Designing a minibinder against nucleoside diphosphate kinase

The target is nucleoside diphosphate kinase from Candidatus Pelagibacteraceae.

Target sequence: MSKVEQTLSIIKPDAVERNLVEQIKEIFVRNNLIIKNTKKIILSKDEAAEFYKVHQSKPFYDRLCSYLSSGPIVVMILEGKSAILENRRIMGATDPKNAEPNTIRKLYGLSIDKNSVHGSDSVDNAKKEINFFFKN

Starting binder sequence: SEELMRRLEEAIEEAARQPIFNLDELRELGLAILRNRSREEAQRAYREAERRLRRILKREGSEEVKRKREELLSLVMMIMYAALYGQDF

This is the structural model for those sequences.
């Protein structure tokens, strides 16, 4: 039940642009998530398209890809007990209008697309997303 | 449900012609389409809403209006998708 887990976290362009990276990292650490790896990168639109491939049939796909590739992001591996569920709790609801108090999205989220952070939603997706950014 | 979908289409068209828009009305209309339905019924309503709203993208208009239609459609569909499936982006 309380096994150590890993999840992929992305600090999105809206939060990086506003210089929120260190504040967001601090929230992870305060909630007992260990930052194992981190890097700051800029994705091409094609790389963002591969990352979001699960959404390729959705009407908002191009918007997601354009946004994620629109500026620097910070990607990291978070590790901890139930890290996938814990990270998603700390992040708050996808739409910041619905985010609970003291979540990253309540504090910093601007809109449903500019919602500051991404986090893996399952064990399988965490593995795929970590391999996407940190393979090797 | 047909009435709500028509109202959503009209609201997107009106918002696309405004220099500044408030997403709250569009959010509420999108969520109302899904409300008070079984999961399967809500999924069907979502797909019908997508089908109808994609037709808006084919309408004539200035480049600015066309861009705004695409933006508003995307945001509404993201709101509805997140509510229905609990998915993150």
């Amino acid at each position: 039940m309380s096994k150590v887990e890993q999840t992929l976290s992305i600090i999105k362009p809206d939060a990086v642009e506003r210089n929120l990276v260190e504040q967001i990292k601090e929230i992870f650490v305060r909630n007992n998530l260990i930052i194992k790896n981190t890097k700051k990168i800029i994705l091409s639109k094609d790389e963002a398209a591969e990352f979001y491939k699960v959404h390729q049939s959705k009407p908002f796909y191009d918007r997601l890809c354009s946004y994620l590739s629109s500026g620097p992001i910070v990607v990291m591996i978070l590790e901890g007990k139930s890290a996938i569920l814990e990270n998603r709790r700390i992040m708050g609801a996808t739409d910041p209008k619905n985010a609970e108090p003291n979540t990253i999205r309540k504090l910093y989220g601007l809109s449903i697309d500019k919602n500051s952070v991404h986090g893996s939603d399952s064990v399988d997706n965490a593995k795929k997303e970590i391999n996407f950014f940190f393979k090797n | 449900s047909e009435e709500l979908m028509r109202r959503l289409e009209e609201a997107i068209e009106e918002a696309a012609r405004q220099p500044i828009f408030n997403l709250d009305e569009l959010r509420e209309l999108g969520l109302a389409i899904l409300r008070n339905r079984s999961r399967e019924e809500a999924q069907r309503a979502y797909r019908e809403a997508e089908r109808r709203l994609r037709r808006i993208l084919k309408r004539e208009g200035s480049e600015e209006v066309k861009r705004k239609r695409e933006e508003l459609l995307s945001l509404v569909m993201m709101i509805m998708y997140a509510a229905l499936y609990g998915q993150d982006f």

All structures and outcomes here come from computed predictions rather than measurements.

1. The first round tests R27→I in the binder's second helix, where the arginine forms a salt bridge with target D95 and rests against K97. The variant is likely a far poorer binder than the starting design. Isoleucine makes no lasting target contact, so the lost charge pair is a plausible cause.

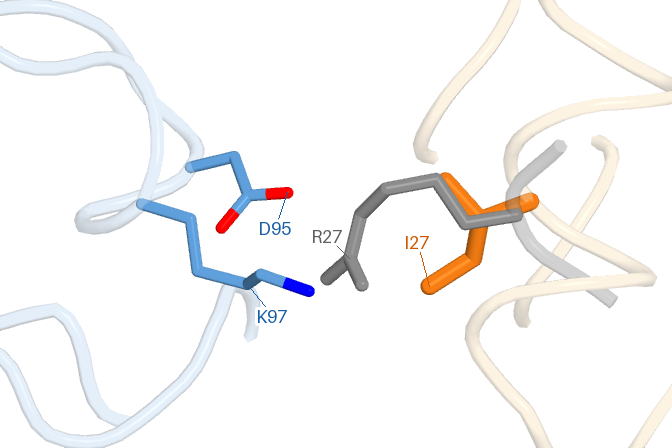
R27→I beside target D95 and K97, with the old side chain gray, the new one orange and target residues blue. These views use one predicted model apiece and draw its polar contacts as dashes; the discussion ignores those that don't recur across predictions.

2. Again from the starting design, R27→Q replaces the partner of target D95 with a neutral, polar residue. In silico, this looks like a large downgrade. Glutamine only grazes target D95, K97 and N98, suggesting that polarity cannot replace arginine's charge and reach.

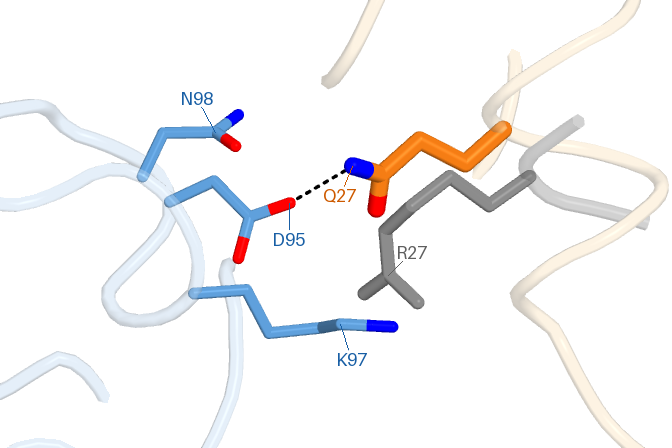
R27→Q with target D95, K97 and N98.

3. F89→D changes the binder's last residue, which lies against target H55, F60, L64, T94 and I112 and makes backbone hydrogen bonds to Y52 and H118. Scoring suggests poorer binding, so F89 stays. Aspartate forms a salt bridge with target K12 and touches H118, apparently too little to repay the lost hydrophobic packing.

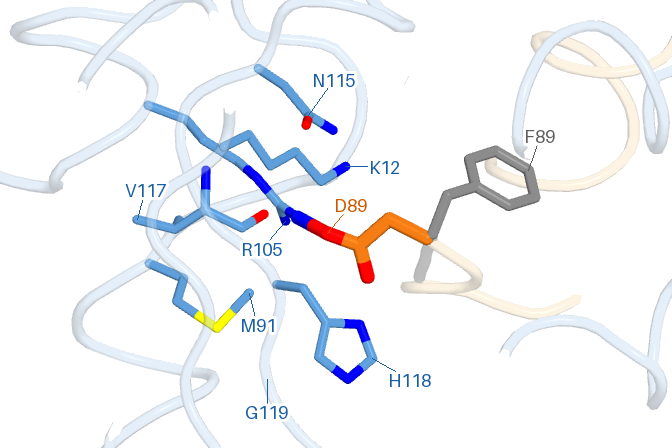
F89→D with target residues including K12, R105 and H118.

4. This round pairs E25→S in the second helix with D88→E in the binder's tail. E25 has no stable target contact, while D88 hydrogen-bonds to target T94 and pairs with R105. The model suggests higher affinity, and both mutations are kept. S25 remains free of the target, but E88 forms salt bridges with target R88 and R105. Glutamate's extra reach may explain the gain, although this round cannot separate the mutations.

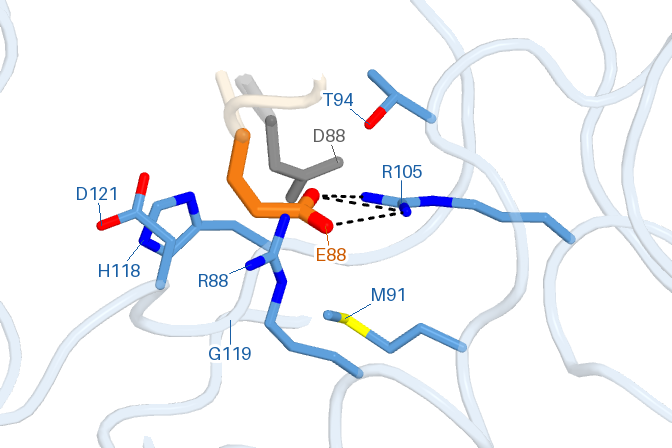
D88→E with target residues including R88, T94 and R105.

5. E50→K reverses a charge in the binder's third helix, where the glutamate touches target P59. The variant shows poorer predicted binding and is dropped. Lysine still meets P59, but binder R54 and L73 lose it. A positive charge may be unwelcome near target K58 and R63.

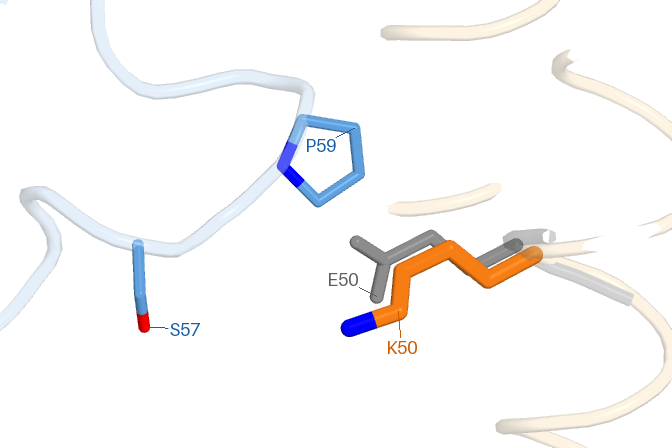
E50→K with target S57 and P59.

6. R27→Q is now tried on the round 4 design, whose arginine still pairs with target D95 and leans on K97. It is likely a major setback. Glutamine again only brushes this patch, strengthening the inference that the salt bridge matters.

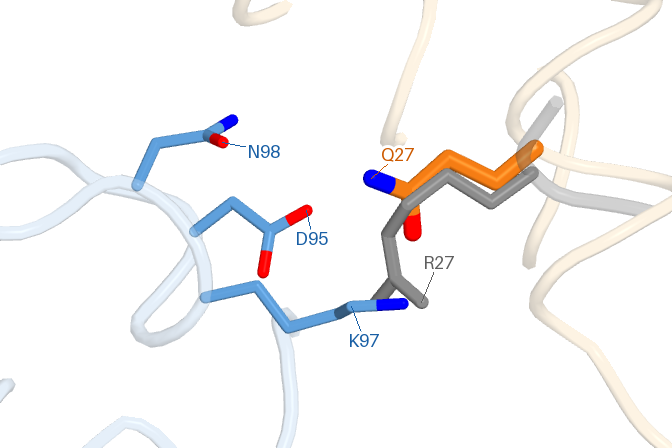
R27→Q near target D95, K97 and N98.

7. S74→V and F89→H come together. Binder S74, in the fourth helix, touches target F60 and R63, while F89 fills the site around H55, F60 and I112. The result is likely a poorer binder than the best design so far. Valine keeps serine's partners, whereas histidine adds backbone hydrogen bonds to target K12 and Y52 but loses H55 and I112. Reduced packing may be responsible, though neither mutation is tested alone.

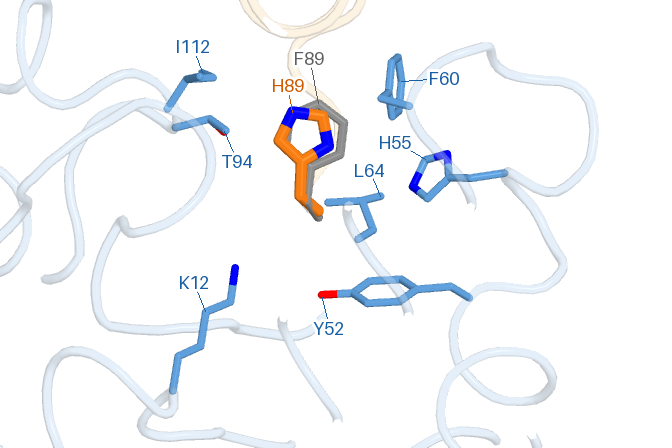
F89→H with target residues including K12, Y52, H55 and I112.

8. E71→N and M78→K both alter the fourth helix. Binder E71 forms a salt bridge with target R63, and M78 nestles among target F60, L64, I112 and D113. Computationally, the pair looks like a severe downgrade. The binder cannot be placed reliably, so no new contacts are available to explain it. Burying lysine among hydrophobic residues or removing the salt bridge could each be costly.

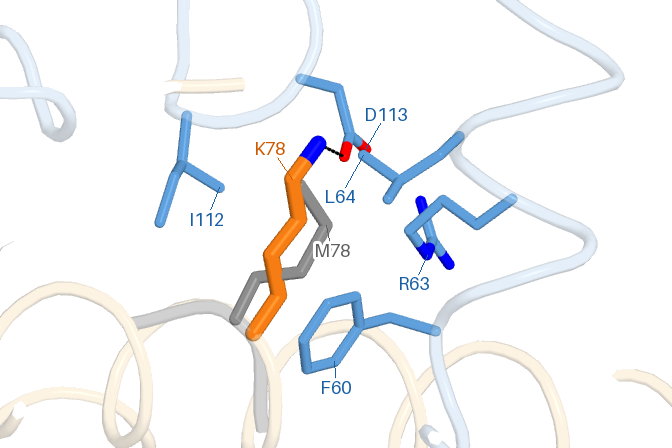
M78→K with target F60, R63, L64, I112 and D113.

9. E71→W puts a bulky ring in place of the acidic partner of target R63. Scoring points to weaker binding, so E71 stays. Tryptophan touches R63 and makes a backbone hydrogen bond to it, but the salt bridge disappears and binder L75 loses target I112 and D113. Either loss could contribute.

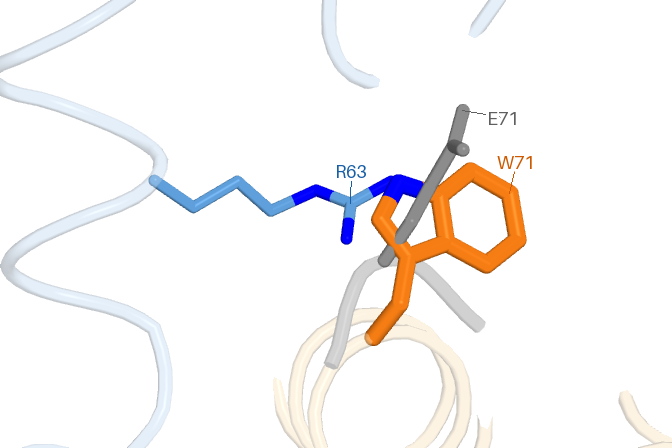
E71→W with target R63.

10. F89→L shrinks the terminal side chain that contacts target H55, F60, L64, T94 and I112. Modelled affinity rises, and the mutation is carried forward. Leucine retains H55, F60 and T94, with backbone hydrogen bonds to target K12 and H118. Binder Q87 now meets target H55, and binder E88 meets target H118, so leucine may let the whole tail settle more closely.

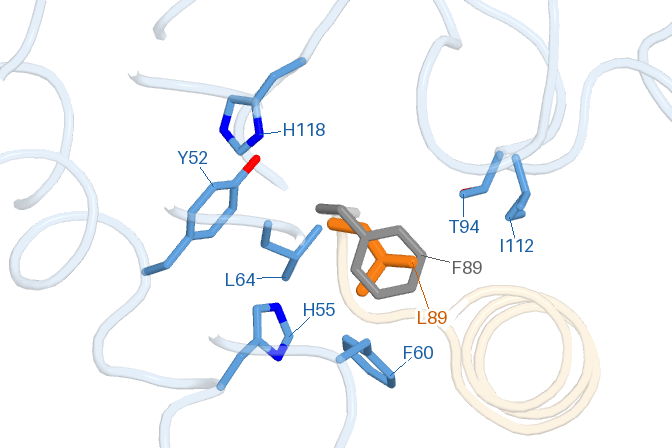
F89→L with target residues including H55, F60, T94 and H118.

11. E88→D shortens the binder residue that pairs with target R88 and R105 and makes backbone hydrogen bonds to H55 and D121. The variant shows poorer computed binding and is set aside. Aspartate keeps R105 and hydrogen-bonds to target T94, H118 and the G119 backbone, but misses R88. This isolated reversal supports the value of glutamate's length.

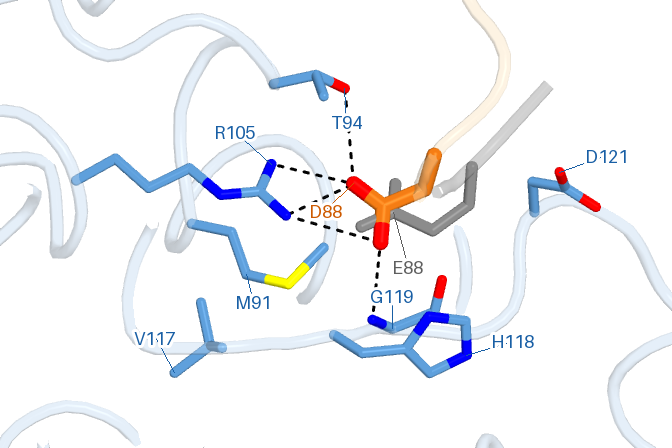
E88→D with target residues including T94, R105, H118 and G119.

12. L75→A accompanies L89→E. Binder L75, in the fourth helix, lies against target R63, I112 and D113, and binder L89 against target H55, F60 and T94. The combination is likely a large setback. Alanine scarcely reaches R63, glutamate touches only target Y52, and binder E71 loses its salt bridge. Lost hydrophobic packing at either position could account for the result.

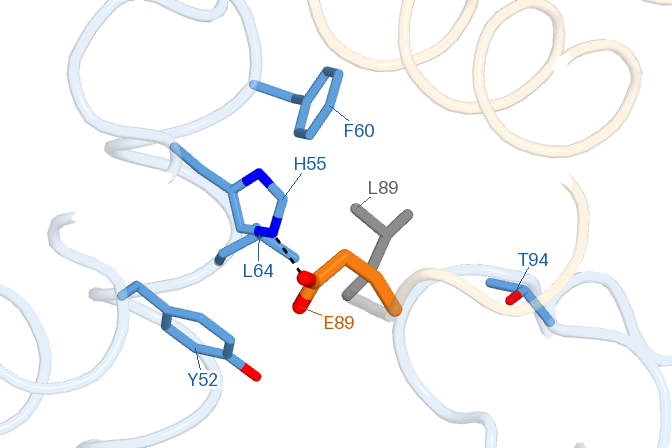
L89→E with target Y52, H55, F60, L64 and T94.

13. L73→T changes a fourth-helix residue that rests on target P59. It is predicted to bind less well than the best design so far. Threonine holds no steady contact, and the tail's contacts also shift. It is probably too short and polar to cover the proline ring.

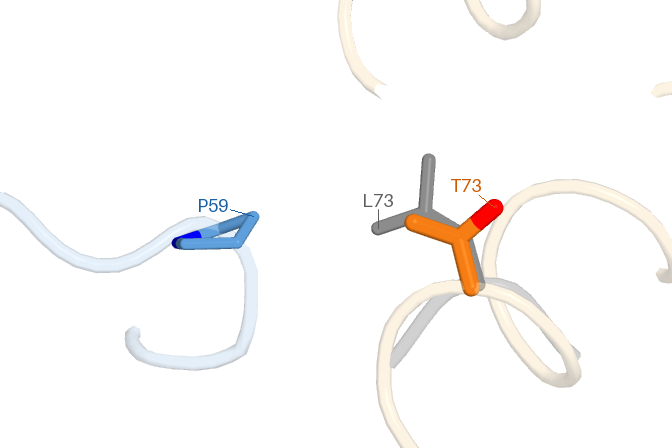
L73→T with target P59.

14. E88→D and L89→I alter the binder's tail, where glutamate pairs with target R88 and R105, and leucine touches H55, F60 and T94. In silico, this looks like a steep downgrade. Aspartate again misses R88, while isoleucine keeps T94 but trades H55 and F60 for target L64. The drop exceeds that of E88→D alone, suggesting that shape matters at position 89 as well as hydrophobicity.

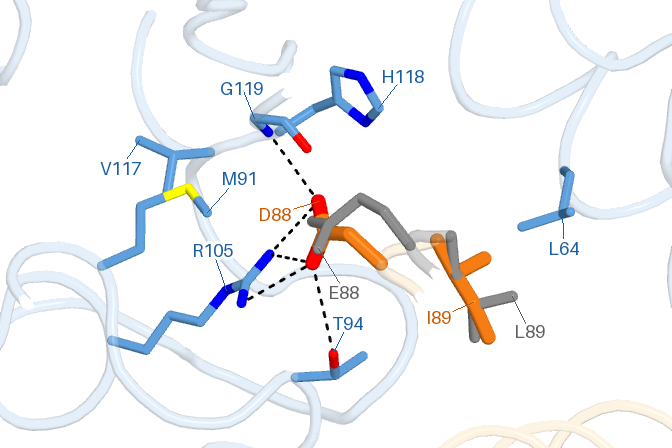
E88→D and L89→I with target residues including L64, T94 and R105.

15. E50→L removes the charge from the third-helix residue beside target P59. Scoring suggests essentially unchanged binding, and E50 is retained. Leucine also touches P59. Taken with round 5, this implies that the negative charge is dispensable but a positive one is unfavorable.

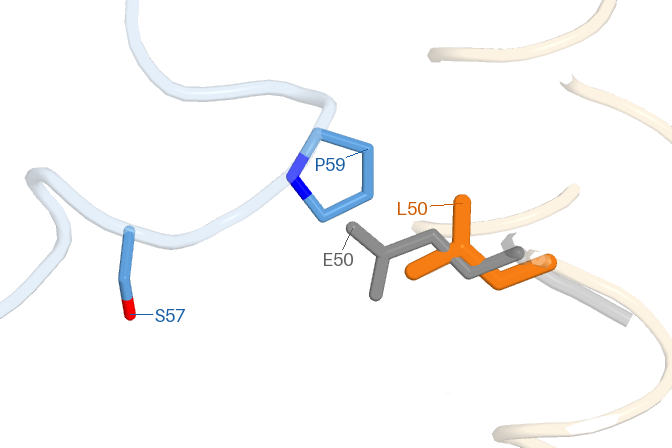
E50→L with target S57 and P59.

16. D24→E is combined with E88→D. Binder D24, in the second helix, pairs with target K97, and binder E88 with target R88 and R105. The model puts affinity far lower than before, so neither is kept. E24 preserves its salt bridge, while D88 loses target R88. The drop is larger than for E88→D alone, implicating D24→E, though its contacts do not show why.

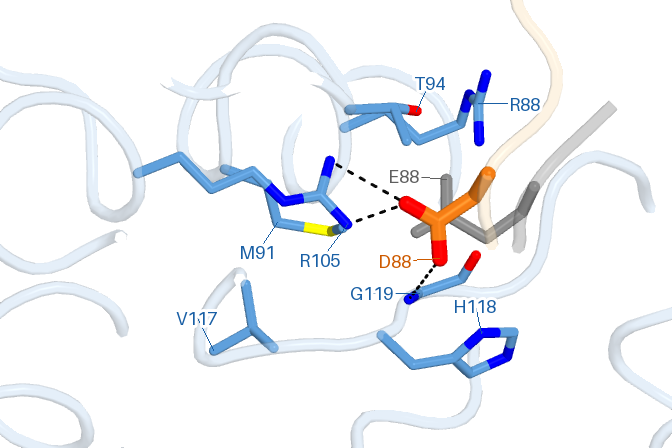
E88→D with target residues including R88, R105 and H118.

17. L73→F and A83→S change the fourth helix, where L73 touches target P59 and A83 has no lasting target contact. The variant shows better predicted binding, and both are kept. F73 stays on P59, S83 remains unengaged, and binder E88 gains contact with target G119. An aromatic ring often stacks well on proline, but neither mutation can be credited alone.

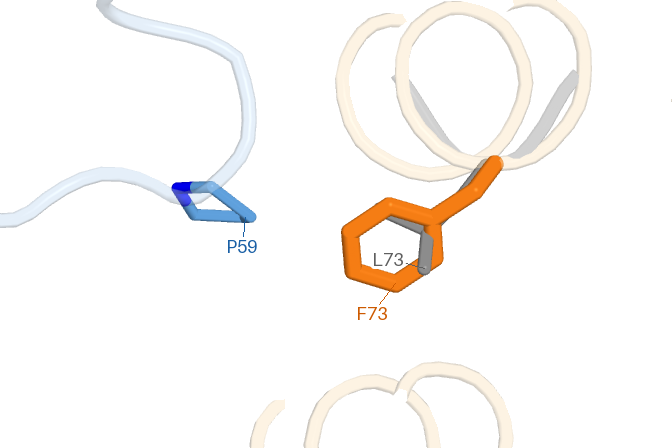
L73→F with target P59.

The best design overall comes from round 17 and carries E25→S, L73→F, A83→S, D88→E and F89→L. It is predicted to bind far better than the starting design, with a confidently modelled interface.

Final binder sequence: SEELMRRLEEAIEEAARQPIFNLDSLRELGLAILRNRSREEAQRAYREAERRLRRILKREGSEEVKRKREELFSLVMMIMYASLYGQEL

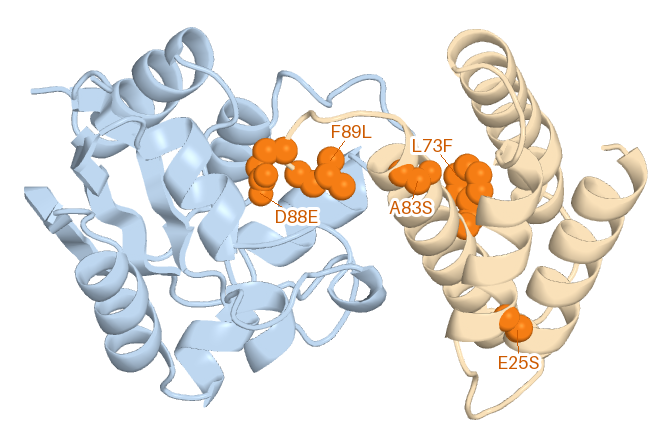
The final complex, with the target pale blue, the binder pale orange and side chains that differ from the start as orange spheres.

The predictions favor a binder that combines hydrophobic packing with well-placed charges. Along its fourth helix, a large nonpolar residue at 73 covers target P59, while L75, M77, M78, I79 and Y81 line the surface around target P59, F60 and I112. The favored charges are arginine at 27 for target D95, aspartate at 24 for target K97, glutamate at 71 for target R63, and glutamate at 88, long enough to span target R88 and R105. At binder position 89, leucine fares best of the residues tried.

The same predictions argue against neutral replacements for binder R27 or E71, a shorter acid at 88, lysine at 50, a small polar residue at 73 and an acidic side chain at 89. Less certainly, because they appear only in paired mutations, they also discourage glutamate at 24, alanine at 75, lysine at 78, and histidine or isoleucine at 89.